Editing a nanobody against a bacterial Lipo-like protein

The surface this nanobody covered on the bacterial Lipo-like protein was a patch of strands and adjoining loops that extended to the target's C-terminal tail, mixing hydrophobic, polar and charged side chains.

Target sequence: MIRTTIAIALAASVSACAASPESKPKPTSPAVAEVTGTLIWRERILLPPSKVTIQLLDVSLMDAPSKVIAEQVVEGVRSPPVAFKLAFDPKKIEPHARYTVSARVETDGQLRFITDTHNPVITNGVKNLEIVAVGVQR

Starting nanobody: EVQLVESGGGLVQAGGSLRLSCAASGSTSSSVLMRWYRQAPGKQRELVASIDNDGGTYYVDSVKGRFTISRDNAENTLYLQMNSLKPEDTAVYYCWDLREGPAWNPYWGQGTQVTVSS

Here is the predicted structure of the unmutated complex.
């Protein structure tokens, strides 16, 4: 006994218009502004692969620890220059606060270079700058 | 919140000596690097000497052999012994201290005046 296949034609109700994708997704990125620049050091050496950490800091209060606003880490660095881009939320900027960019260079966890002065940004109108690190060892 | 207080500045004749001190207070973290800077009237602030936490020292050429940086970790104090002073050493001297922590930025003292008369 051979039974014929019954073809059931299923009407595809295309409910394609399921979701109006609405409401634009508000960007989840908090950053709408940035401080950019380059880090250099003047010593003529080639480092072992080193870690560079660049921080945007709030240094307004002498009685409180500095607050890290933004940070960028660059691995495997052997020589300058090192470009950086520190994104931040401008709504969190206090008009009377003091902001600075600092950087350090570490080889195998040992500090090799550090910015030794404040590099003021944001509330002084500076958003792009060159910063200079100095060596910590002879 | 580290506070740095310099002392030992003053007026001295050329050829004389002064010993600057910088007492650090208000922190439990260790100092990684301590320095003396100076700023003469109308000039940019310049590094004078550095000492790291291993006792390694650095001096700018203009003071090498005349100035000695040292630190007392037990008293949390930085020193600068200045001998054979010259009128060119006249400046405000600033203590500088870098501490370990999540934010690595230096602390500055308010400065102490050194005046060397000829």
């Amino acid at each position: 006994m051979i039974r014929t296949t019954i073809a059931i034609a299923l009407a595809a109700s295309v409910s394609a218009c399921a979701a109006s994708p609405e409401s634009k997704p508000k960007p989840t990125s908090p950053a709408v502004a940035e401080v950019t620049g380059t880090l250099i050091w003047r010593e003529r050496i080639l480092l072992p692969p080193s870690k560079v950490t660049i921080q945007l800091l709030d240094v307004s209060l002498m009685d409180a620890p500095s607050k890290v606003i933004a940070e960028q880490v660059v691995e495997g660095v052997r020589s300058p220059p090192v470009a950086f881009k520190l994104a931040f939320d401008p709504k969190k900027i206090e008009p009377h606060a003091r902001y600075t960019v600092s950087a350090r260079v570490e080889t195998d966890g040992q500090l090799r270079f550090i910015t030794d002065t404040h590099n003021p940004v944001i509330t002084n109108g500076v958003k792009n700058l060159e910063i200079v690190a100095v060596g910590v060892q002879r | 919140e580290v506070q740095l207080v310099e002392s030992g500045g003053g007026l001295v004749q050329a050829g004389g000596s002064l010993r600057l001190s910088c007492a650090a207070s208000g922190s439990t973290s260790s100092s990684v690097l301590m320095r003396w800077y100076r700023q003469a009237p109308g000039k940019q602030r310049e590094l004078v000497a550095s000492i790291d936490n291993d006792g390694g020292t650095y001096y700018v050429d203009s003071v090498k052999g005349r100035f000695t940086i040292s630190r007392d970790n037990a008293e949390n104090t930085l020193y600068l012994q200045m001998n054979s002073l010259k009128p060119e050493d006249t400046a405000v001297y600033y203590c500088w201290d870098l501490r370990e922590g999540p934010a690595w930025n230096p602390y500055w003292g308010q400065g102490t005046q050194v005046t060397v008369s000829s």

Numbering is sequential along each chain and follows no antibody scheme. All structures and binding outcomes here were computed, with no measurements behind them. Each candidate was built from and compared with the reference, meaning the best design up to that point.

At the start, the nanobody's CDR3 lay across target Gln55, Leu57, Ser66, Arg104, Leu111, Ile114 and Asp116. CDR1 and CDR2 reached the target's tail, from Gly135 to Arg138, while the framework met target Asp63, Ala64 and Asp116.

1. A103P, in CDR3, was predicted to destabilize the complex. Ala103 had rested against target Ser66, but with proline no reliable binding arrangement emerged. Proline removes a backbone NH and restricts the chain, which this part of the loop may have tolerated poorly.

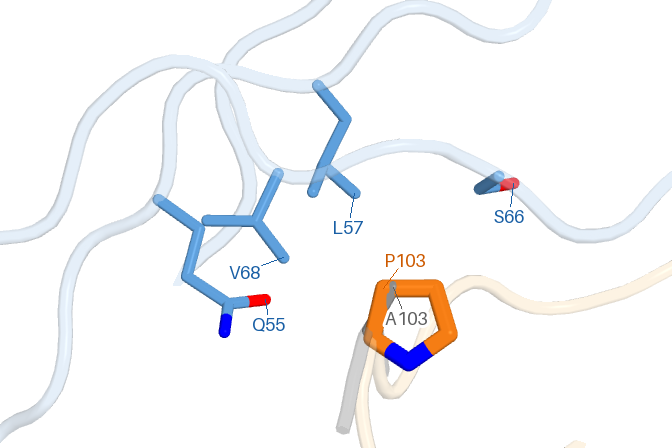
A103P is overlaid on the reference pose near target Leu57 and Ser66, with the old side chain gray, the new one orange and target residues blue. The close-ups each come from a single predicted structure, whose polar contacts are dashed; the text goes by what most predictions agree on, which may be fewer bonds.

2. V32Y in CDR1 and N105D in CDR3 were expected to give a much stronger binder. Tyr32 packed against target Leu111, which valine had only grazed. Asp105 kept asparagine's contact with target Leu57 and hydrogen bond to Ser66, and added a bond to His118, plausibly because a carboxylate is a good acceptor. The binder's Glu1 gained backbone bonds to target Leu61 and Ala64 and a salt bridge to Arg98, while its Arg35 and Tyr37 lost their polar links to target Asp116. Credit could not be divided between the edits, and both entered the reference.

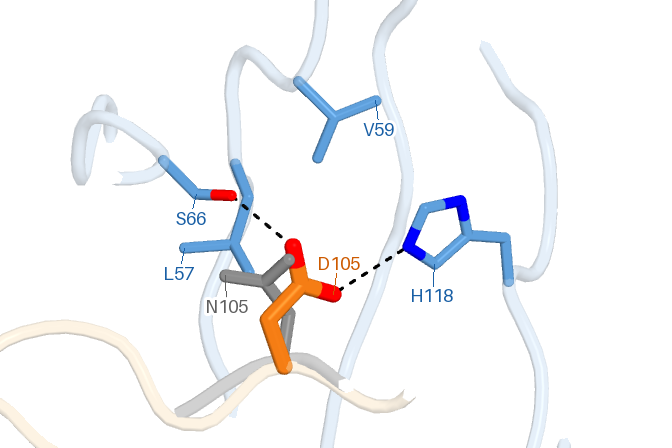
N105D is shown with target Leu57, Ser66 and His118.

3. G26L and L33V, both in CDR1, were predicted to destabilize the complex severely. Gly26 had sat at the fringe of target Met62 and Asp63, and Leu33 had leaned on target Val136. The candidate had no dependable pose, so lost glycine flexibility and valine's shorter reach remained only possible causes.

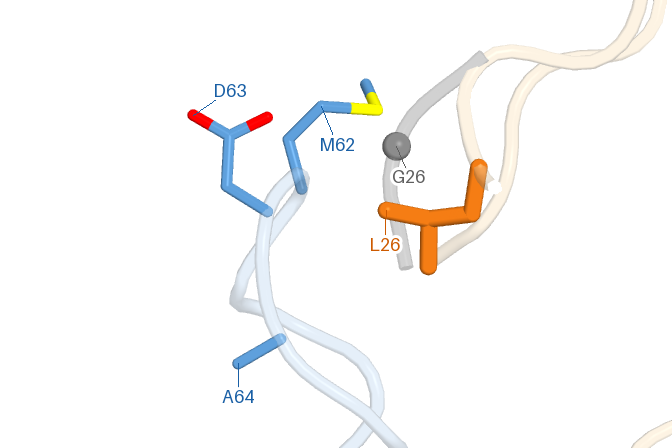
G26L is overlaid on the reference pose beside target Met62, Asp63 and Ala64.

4. With D54S in CDR2 and D105H in CDR3, a weaker binder was expected. Position 54 had no consistent target contact in either form. His105 lay against target Leu57 and Val59 but lacked aspartate's hydrogen bonds to Ser66 and His118, the likelier source of the decline. Neighbouring Pro106 also let go of target Thr117 and His118, although the binder's Tyr37 regained its bond to target Asp116.

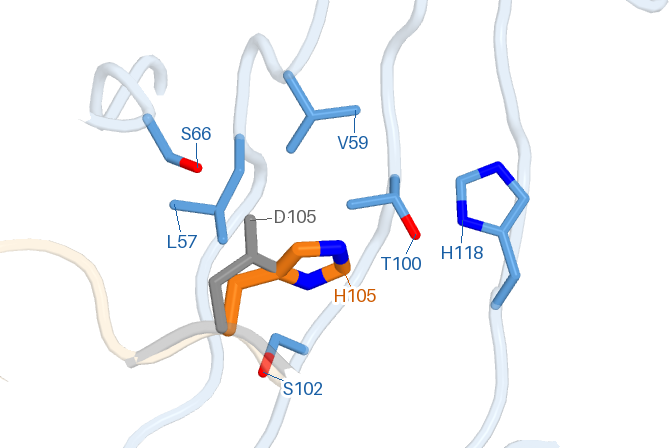
D105H is shown among target Leu57, Val59, Ser66 and His118.

5. P106F, in CDR3, was predicted to stabilize the complex and became part of the reference. Proline had contacted target Asp116 and Thr117, with a backbone bond to His118. Phenylalanine gave up that bond but packed along the whole stretch, which probably suited a broad ring. The binder also shifted: Asp105 now bonded to the backbone as well as the side chain of target Ser66, Tyr37 bonded to target Asp116, and Glu1 lost its recently gained links.

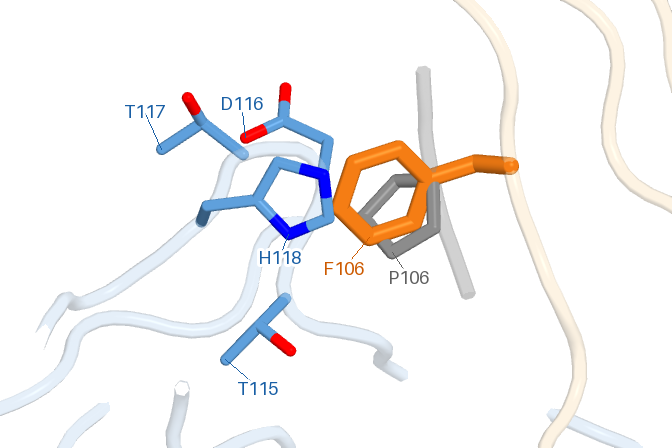
P106F is shown against target Asp116, Thr117 and His118.

6. D105V with F106W was expected to make a far weaker binder. No trustworthy pose was found to compare with Asp105's bonds to target Ser66 or Phe106's packing on target Asp116 to His118. Valine's side chain cannot hydrogen bond, and tryptophan may have been too bulky, but the effects could not be separated.

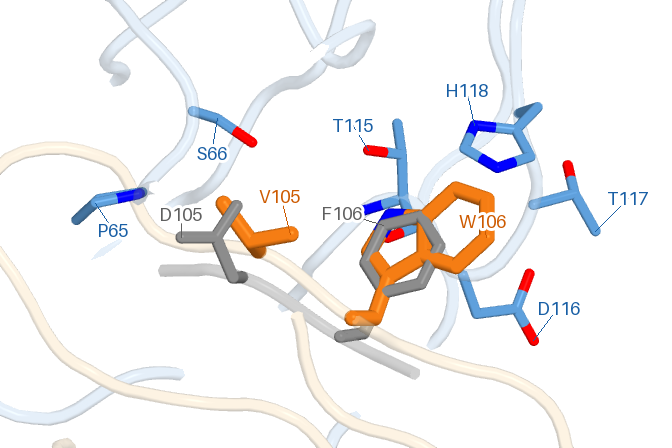
D105V and F106W are shown with target Ser66 and the stretch from Thr115 to His118.

7. The CDR2 pair D52F and D54S was predicted to stabilize the complex, and both were carried forward. Asp52 had formed a salt bridge with target Arg138, whereas Phe52 packed against Gln137 and Arg138. Ser54 lost aspartate's marginal contact with that arginine. The binder's Arg35 and Ser50 gained bonds to the backbone of target Arg138, and Arg35 settled against target Val136, though Tyr32 left target Leu111. An aromatic face beside a better-held tail seemingly outweighed the ion pair, but neither edit was tested alone.

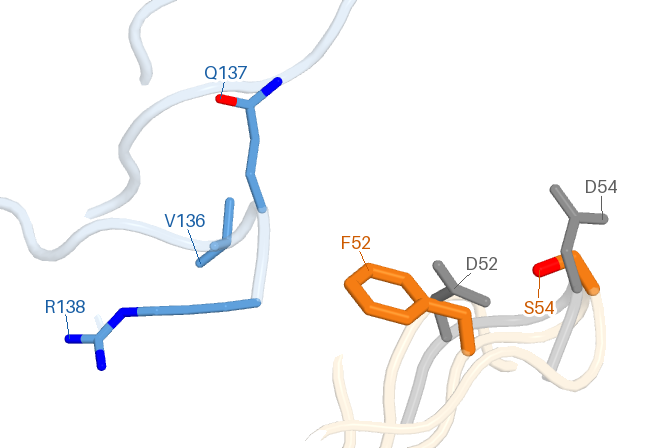
D52F and D54S are shown beside target Val136, Gln137 and Arg138.

8. A far weaker binder was expected from S50V in CDR2 and D105N in CDR3. Valine lacked the hydroxyl of Ser50, and the bond to the backbone of target Arg138 disappeared. The binder's Arg35 lost that backbone too, and both it and Leu33 came off target Val136. Asn105 still bonded to the side chain of target Ser66 but no longer to its backbone, so either site could have contributed.

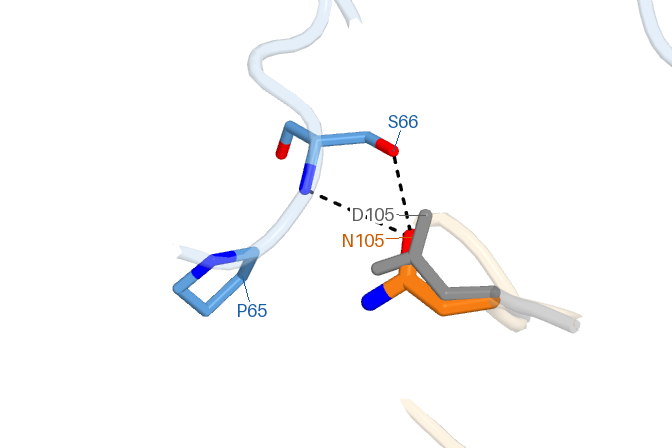
D105N is shown next to target Pro65 and Ser66.

9. F52Y and D105E together were predicted to destabilize the complex. Tyr52 kept phenylalanine's packing on target Gln137 and Arg138, extended it to Val136, and added hydrogen bonds to the tail's backbone. Glu105 preserved aspartate's bonds to target Ser66. These contacts did not explain the decline.

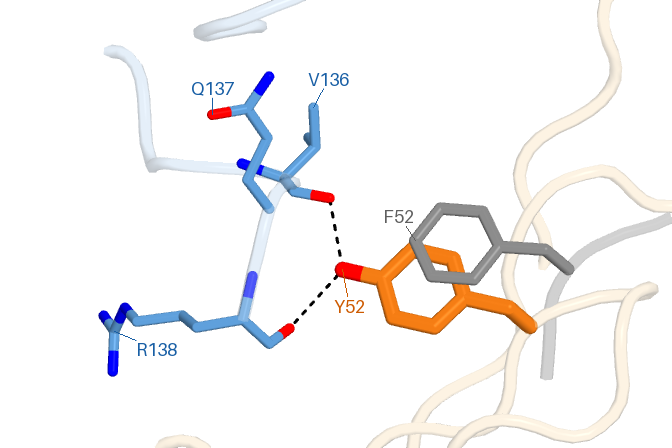
F52Y is shown with target Val136, Gln137 and Arg138.

10. F52L, combined with P102I in CDR3, was expected to yield a weaker binder. Leu52 reached target Gln137 but not Arg138, and the binder's Arg35 and Ser50 lost their bonds to that arginine's backbone. Ile102 retained proline's backbone bond to target Gln55. New packing by the binder's Glu1 and Tyr32 did not compensate, and the looser hold on the tail was the more apparent cause.

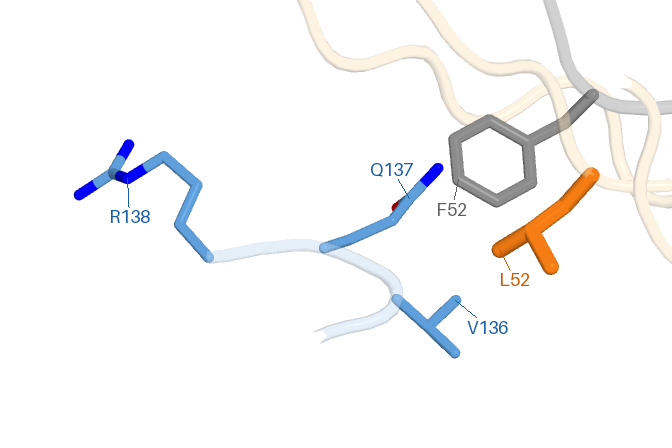
F52L is shown near target Gln137 and Arg138.

11. S50P and Y58H, both in CDR2, were predicted to make the complex less stable. Pro50 merely brushed target Gln137 and, having no hydrogen bond donor, could not replace serine's bond to the Arg138 backbone. His58 still rested on target Arg138, as tyrosine had. The binder's Leu33 and Arg35 slipped off target Val136, again suggesting a loosened tail.

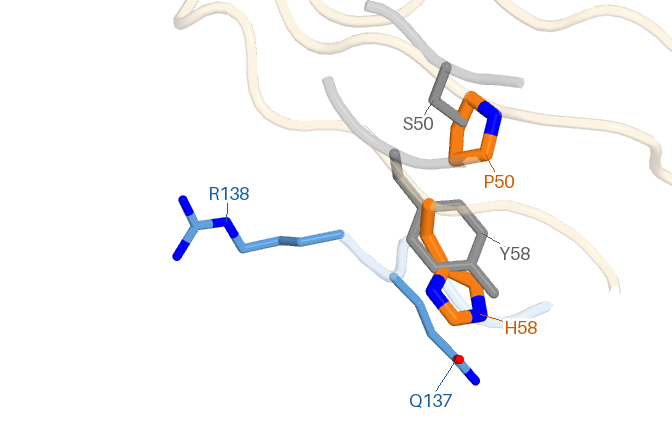
S50P and Y58H are shown with target Gln137 and Arg138.

12. R35K in CDR1 with F52Y was expected to produce a much weaker binder. Arg35 had bonded to the backbones of target Gly135 and Arg138 while packing on Val136. Lysine bonded to the backbones of Val136 and Arg138 but lost the packing, and Tyr52 only skimmed the tail. The binder's Ser50 lost its bond to target Arg138, and its Trp104 left target Ile114. Arginine's broad, flat group may have organized the tail better, though tyrosine's share was unknown.

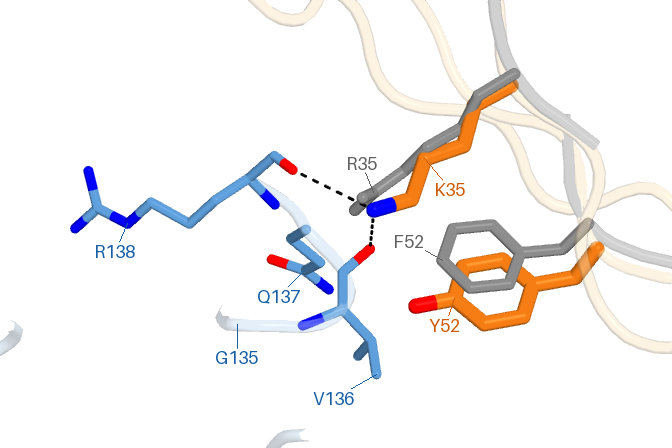
R35K and F52Y are shown along the target's tail from Gly135 to Arg138.

13. W96G, in CDR3, was predicted to destabilize the complex greatly. Trp96 had both packed on target Asp116 and bonded to its backbone, while glycine made no lasting contact. The binder's Arg35, Asp105 and Phe106 also lost contacts, despite new bonds from its Glu1 and Ser25 to the target loop around Asp63. The indole probably supported the surrounding interface as well as making its own contacts.

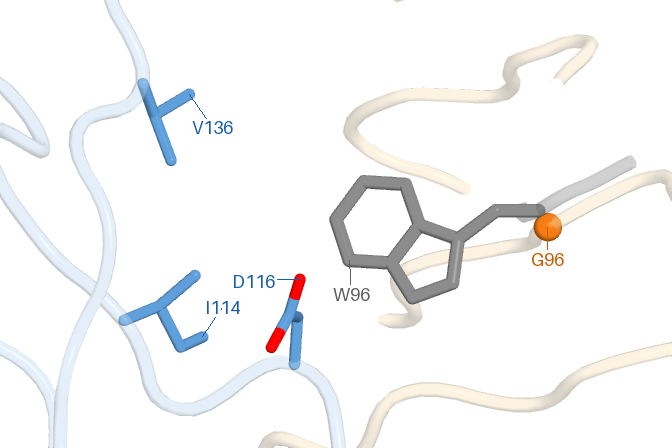
W96G is shown with target Ile114, Asp116 and Val136.

14. D105L on its own was expected to give a far weaker binder. Leucine still touched target Ser66 but made none of aspartate's hydrogen bonds, and Phe106's added contact with target Thr115 did not make up for it. Since the side chains are similarly shaped, the result pointed to a need for polar bonding here.

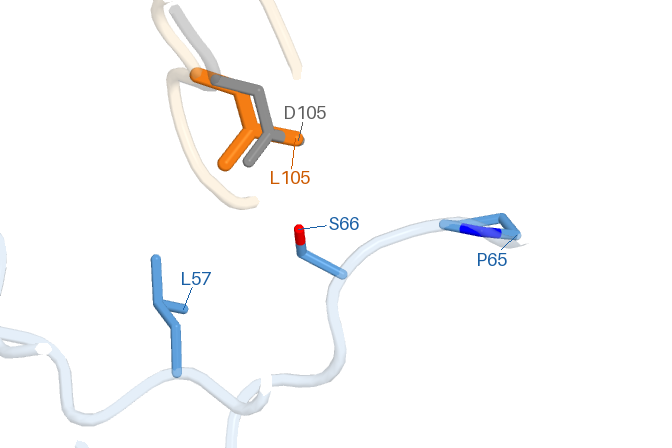
D105L is shown with target Leu57, Pro65 and Ser66.

15. For S50Y with D105A, the prediction was a sharply destabilized complex. Ser50 and Asp105 had bonded to target Arg138 and Ser66 respectively, and without them the pose was too uncertain to read. Tyrosine may have crowded the tail, while alanine had no side-chain acceptor to offer.

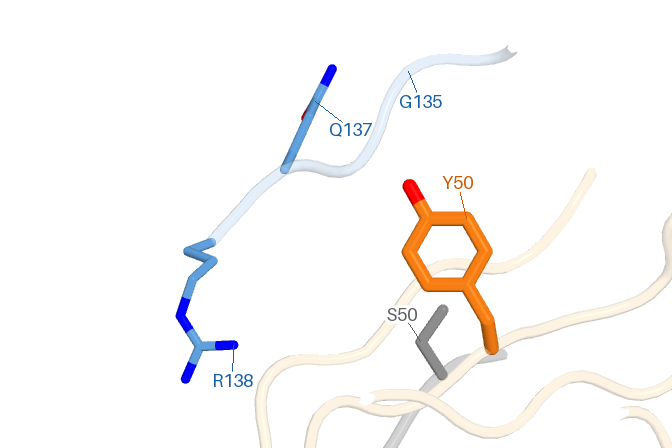
S50Y is shown near target Gly135, Gln137 and Arg138.

16. P102R and F106Y, both in CDR3, were expected to make a much weaker binder. Arg102 kept the backbone bond to target Gln55 and added contact with Val68. Tyr106 touched target Thr115 in place of His118 and bonded to the Thr117 backbone. Tyr32 returned to target Leu111, but Trp96 lost its bond to target Asp116. That loss may have mattered, though the contacts hardly accounted for so large a drop.

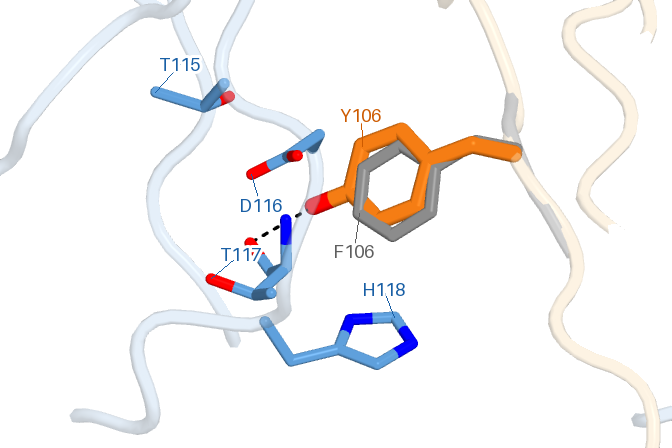
F106Y is shown against target Thr115, Asp116, Thr117 and His118.

17. Y58W, in CDR2, was predicted to destabilize the complex. Tyrosine had lain against target Arg138, whereas tryptophan met Gln137 instead. The binder's Arg35 and Ser50 lost their bonds to the Arg138 backbone, and Arg35 left target Val136, suggesting that the larger ring displaced the tail.

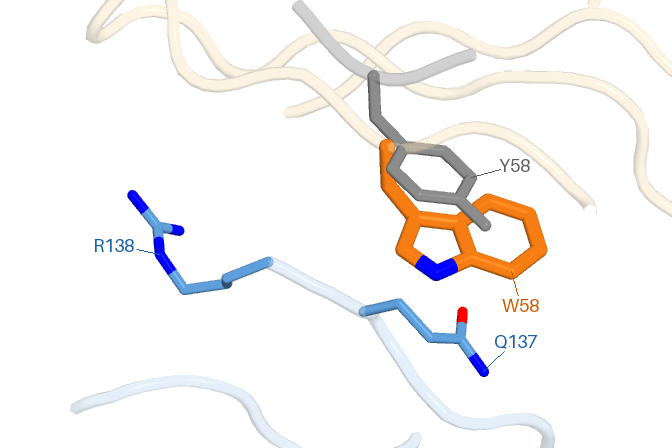
Y58W is shown beside target Gln137 and Arg138.

18. D105T was expected to result in a far weaker binder. Though polar, threonine scarcely reached target Ser66, and aspartate's bonds were gone. The binder's Arg35 traded target Val136 and Arg138 for a salt bridge with Asp116, and Phe52 came off target Arg138, while Tyr32 regained target Leu111. A short, branched alcohol apparently could not substitute for the carboxylate.

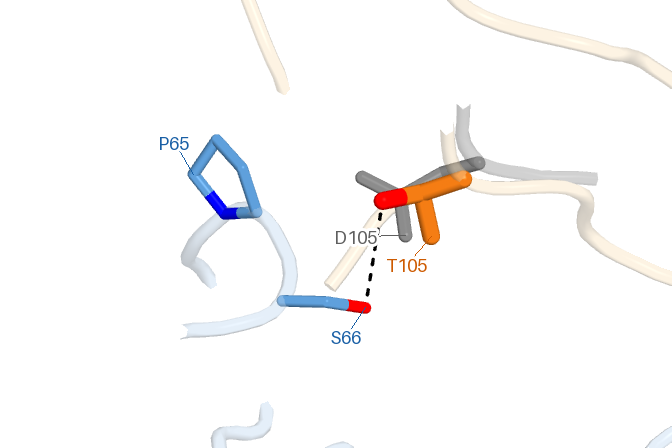
D105T is shown next to target Pro65 and Ser66.

The best design was candidate 7, which carried V32Y, D52F, D54S, N105D and P106F. It had a confidently modelled interface and was expected to be a far stronger binder than the starting nanobody.

Final sequence: EVQLVESGGGLVQAGGSLRLSCAASGSTSSSYLMRWYRQAPGKQRELVASIFNSGGTYYVDSVKGRFTISRDNAENTLYLQMNSLKPEDTAVYYCWDLREGPAWDFYWGQGTQVTVSS

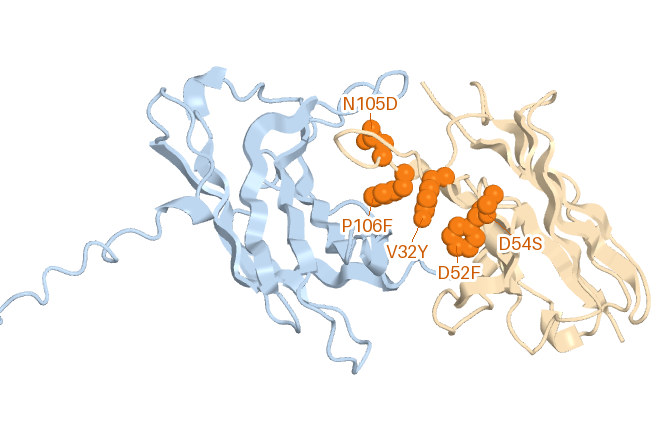
The whole final complex is shown with the target pale blue, the binder pale orange and the side chains that differ from the start as orange spheres.

The predictions favored a short carboxylate at binder position 105, bonding to the side chain and backbone of target Ser66. Leucine and threonine were each very costly alone, and no candidate with another replacement improved on aspartate. Along target Asp116 to His118, they favored aromatic packing from Trp96 and Phe106, and the candidates with larger rings at 106 fared poorly. The binder's Trp104, never edited, covered target Arg104, Leu111 and Ile114.

At the target's tail, the favored arrangement had Arg35 and a small Ser50 bonding to the backbone, with Leu33, Phe52 and Tyr58 packing alongside. Much of that evidence came from paired edits, and Tyr32 and Ser54 had no steady contact in the final model.

The changes to avoid, by these predictions, were removing the ring at 96, enlarging it at 58, placing proline at 103 and giving up the carboxylate at 105. Extra hydrogen bonds or salt bridges did not reliably help, especially when the hold on target Ser66, Asp116 or the tail loosened at the same time.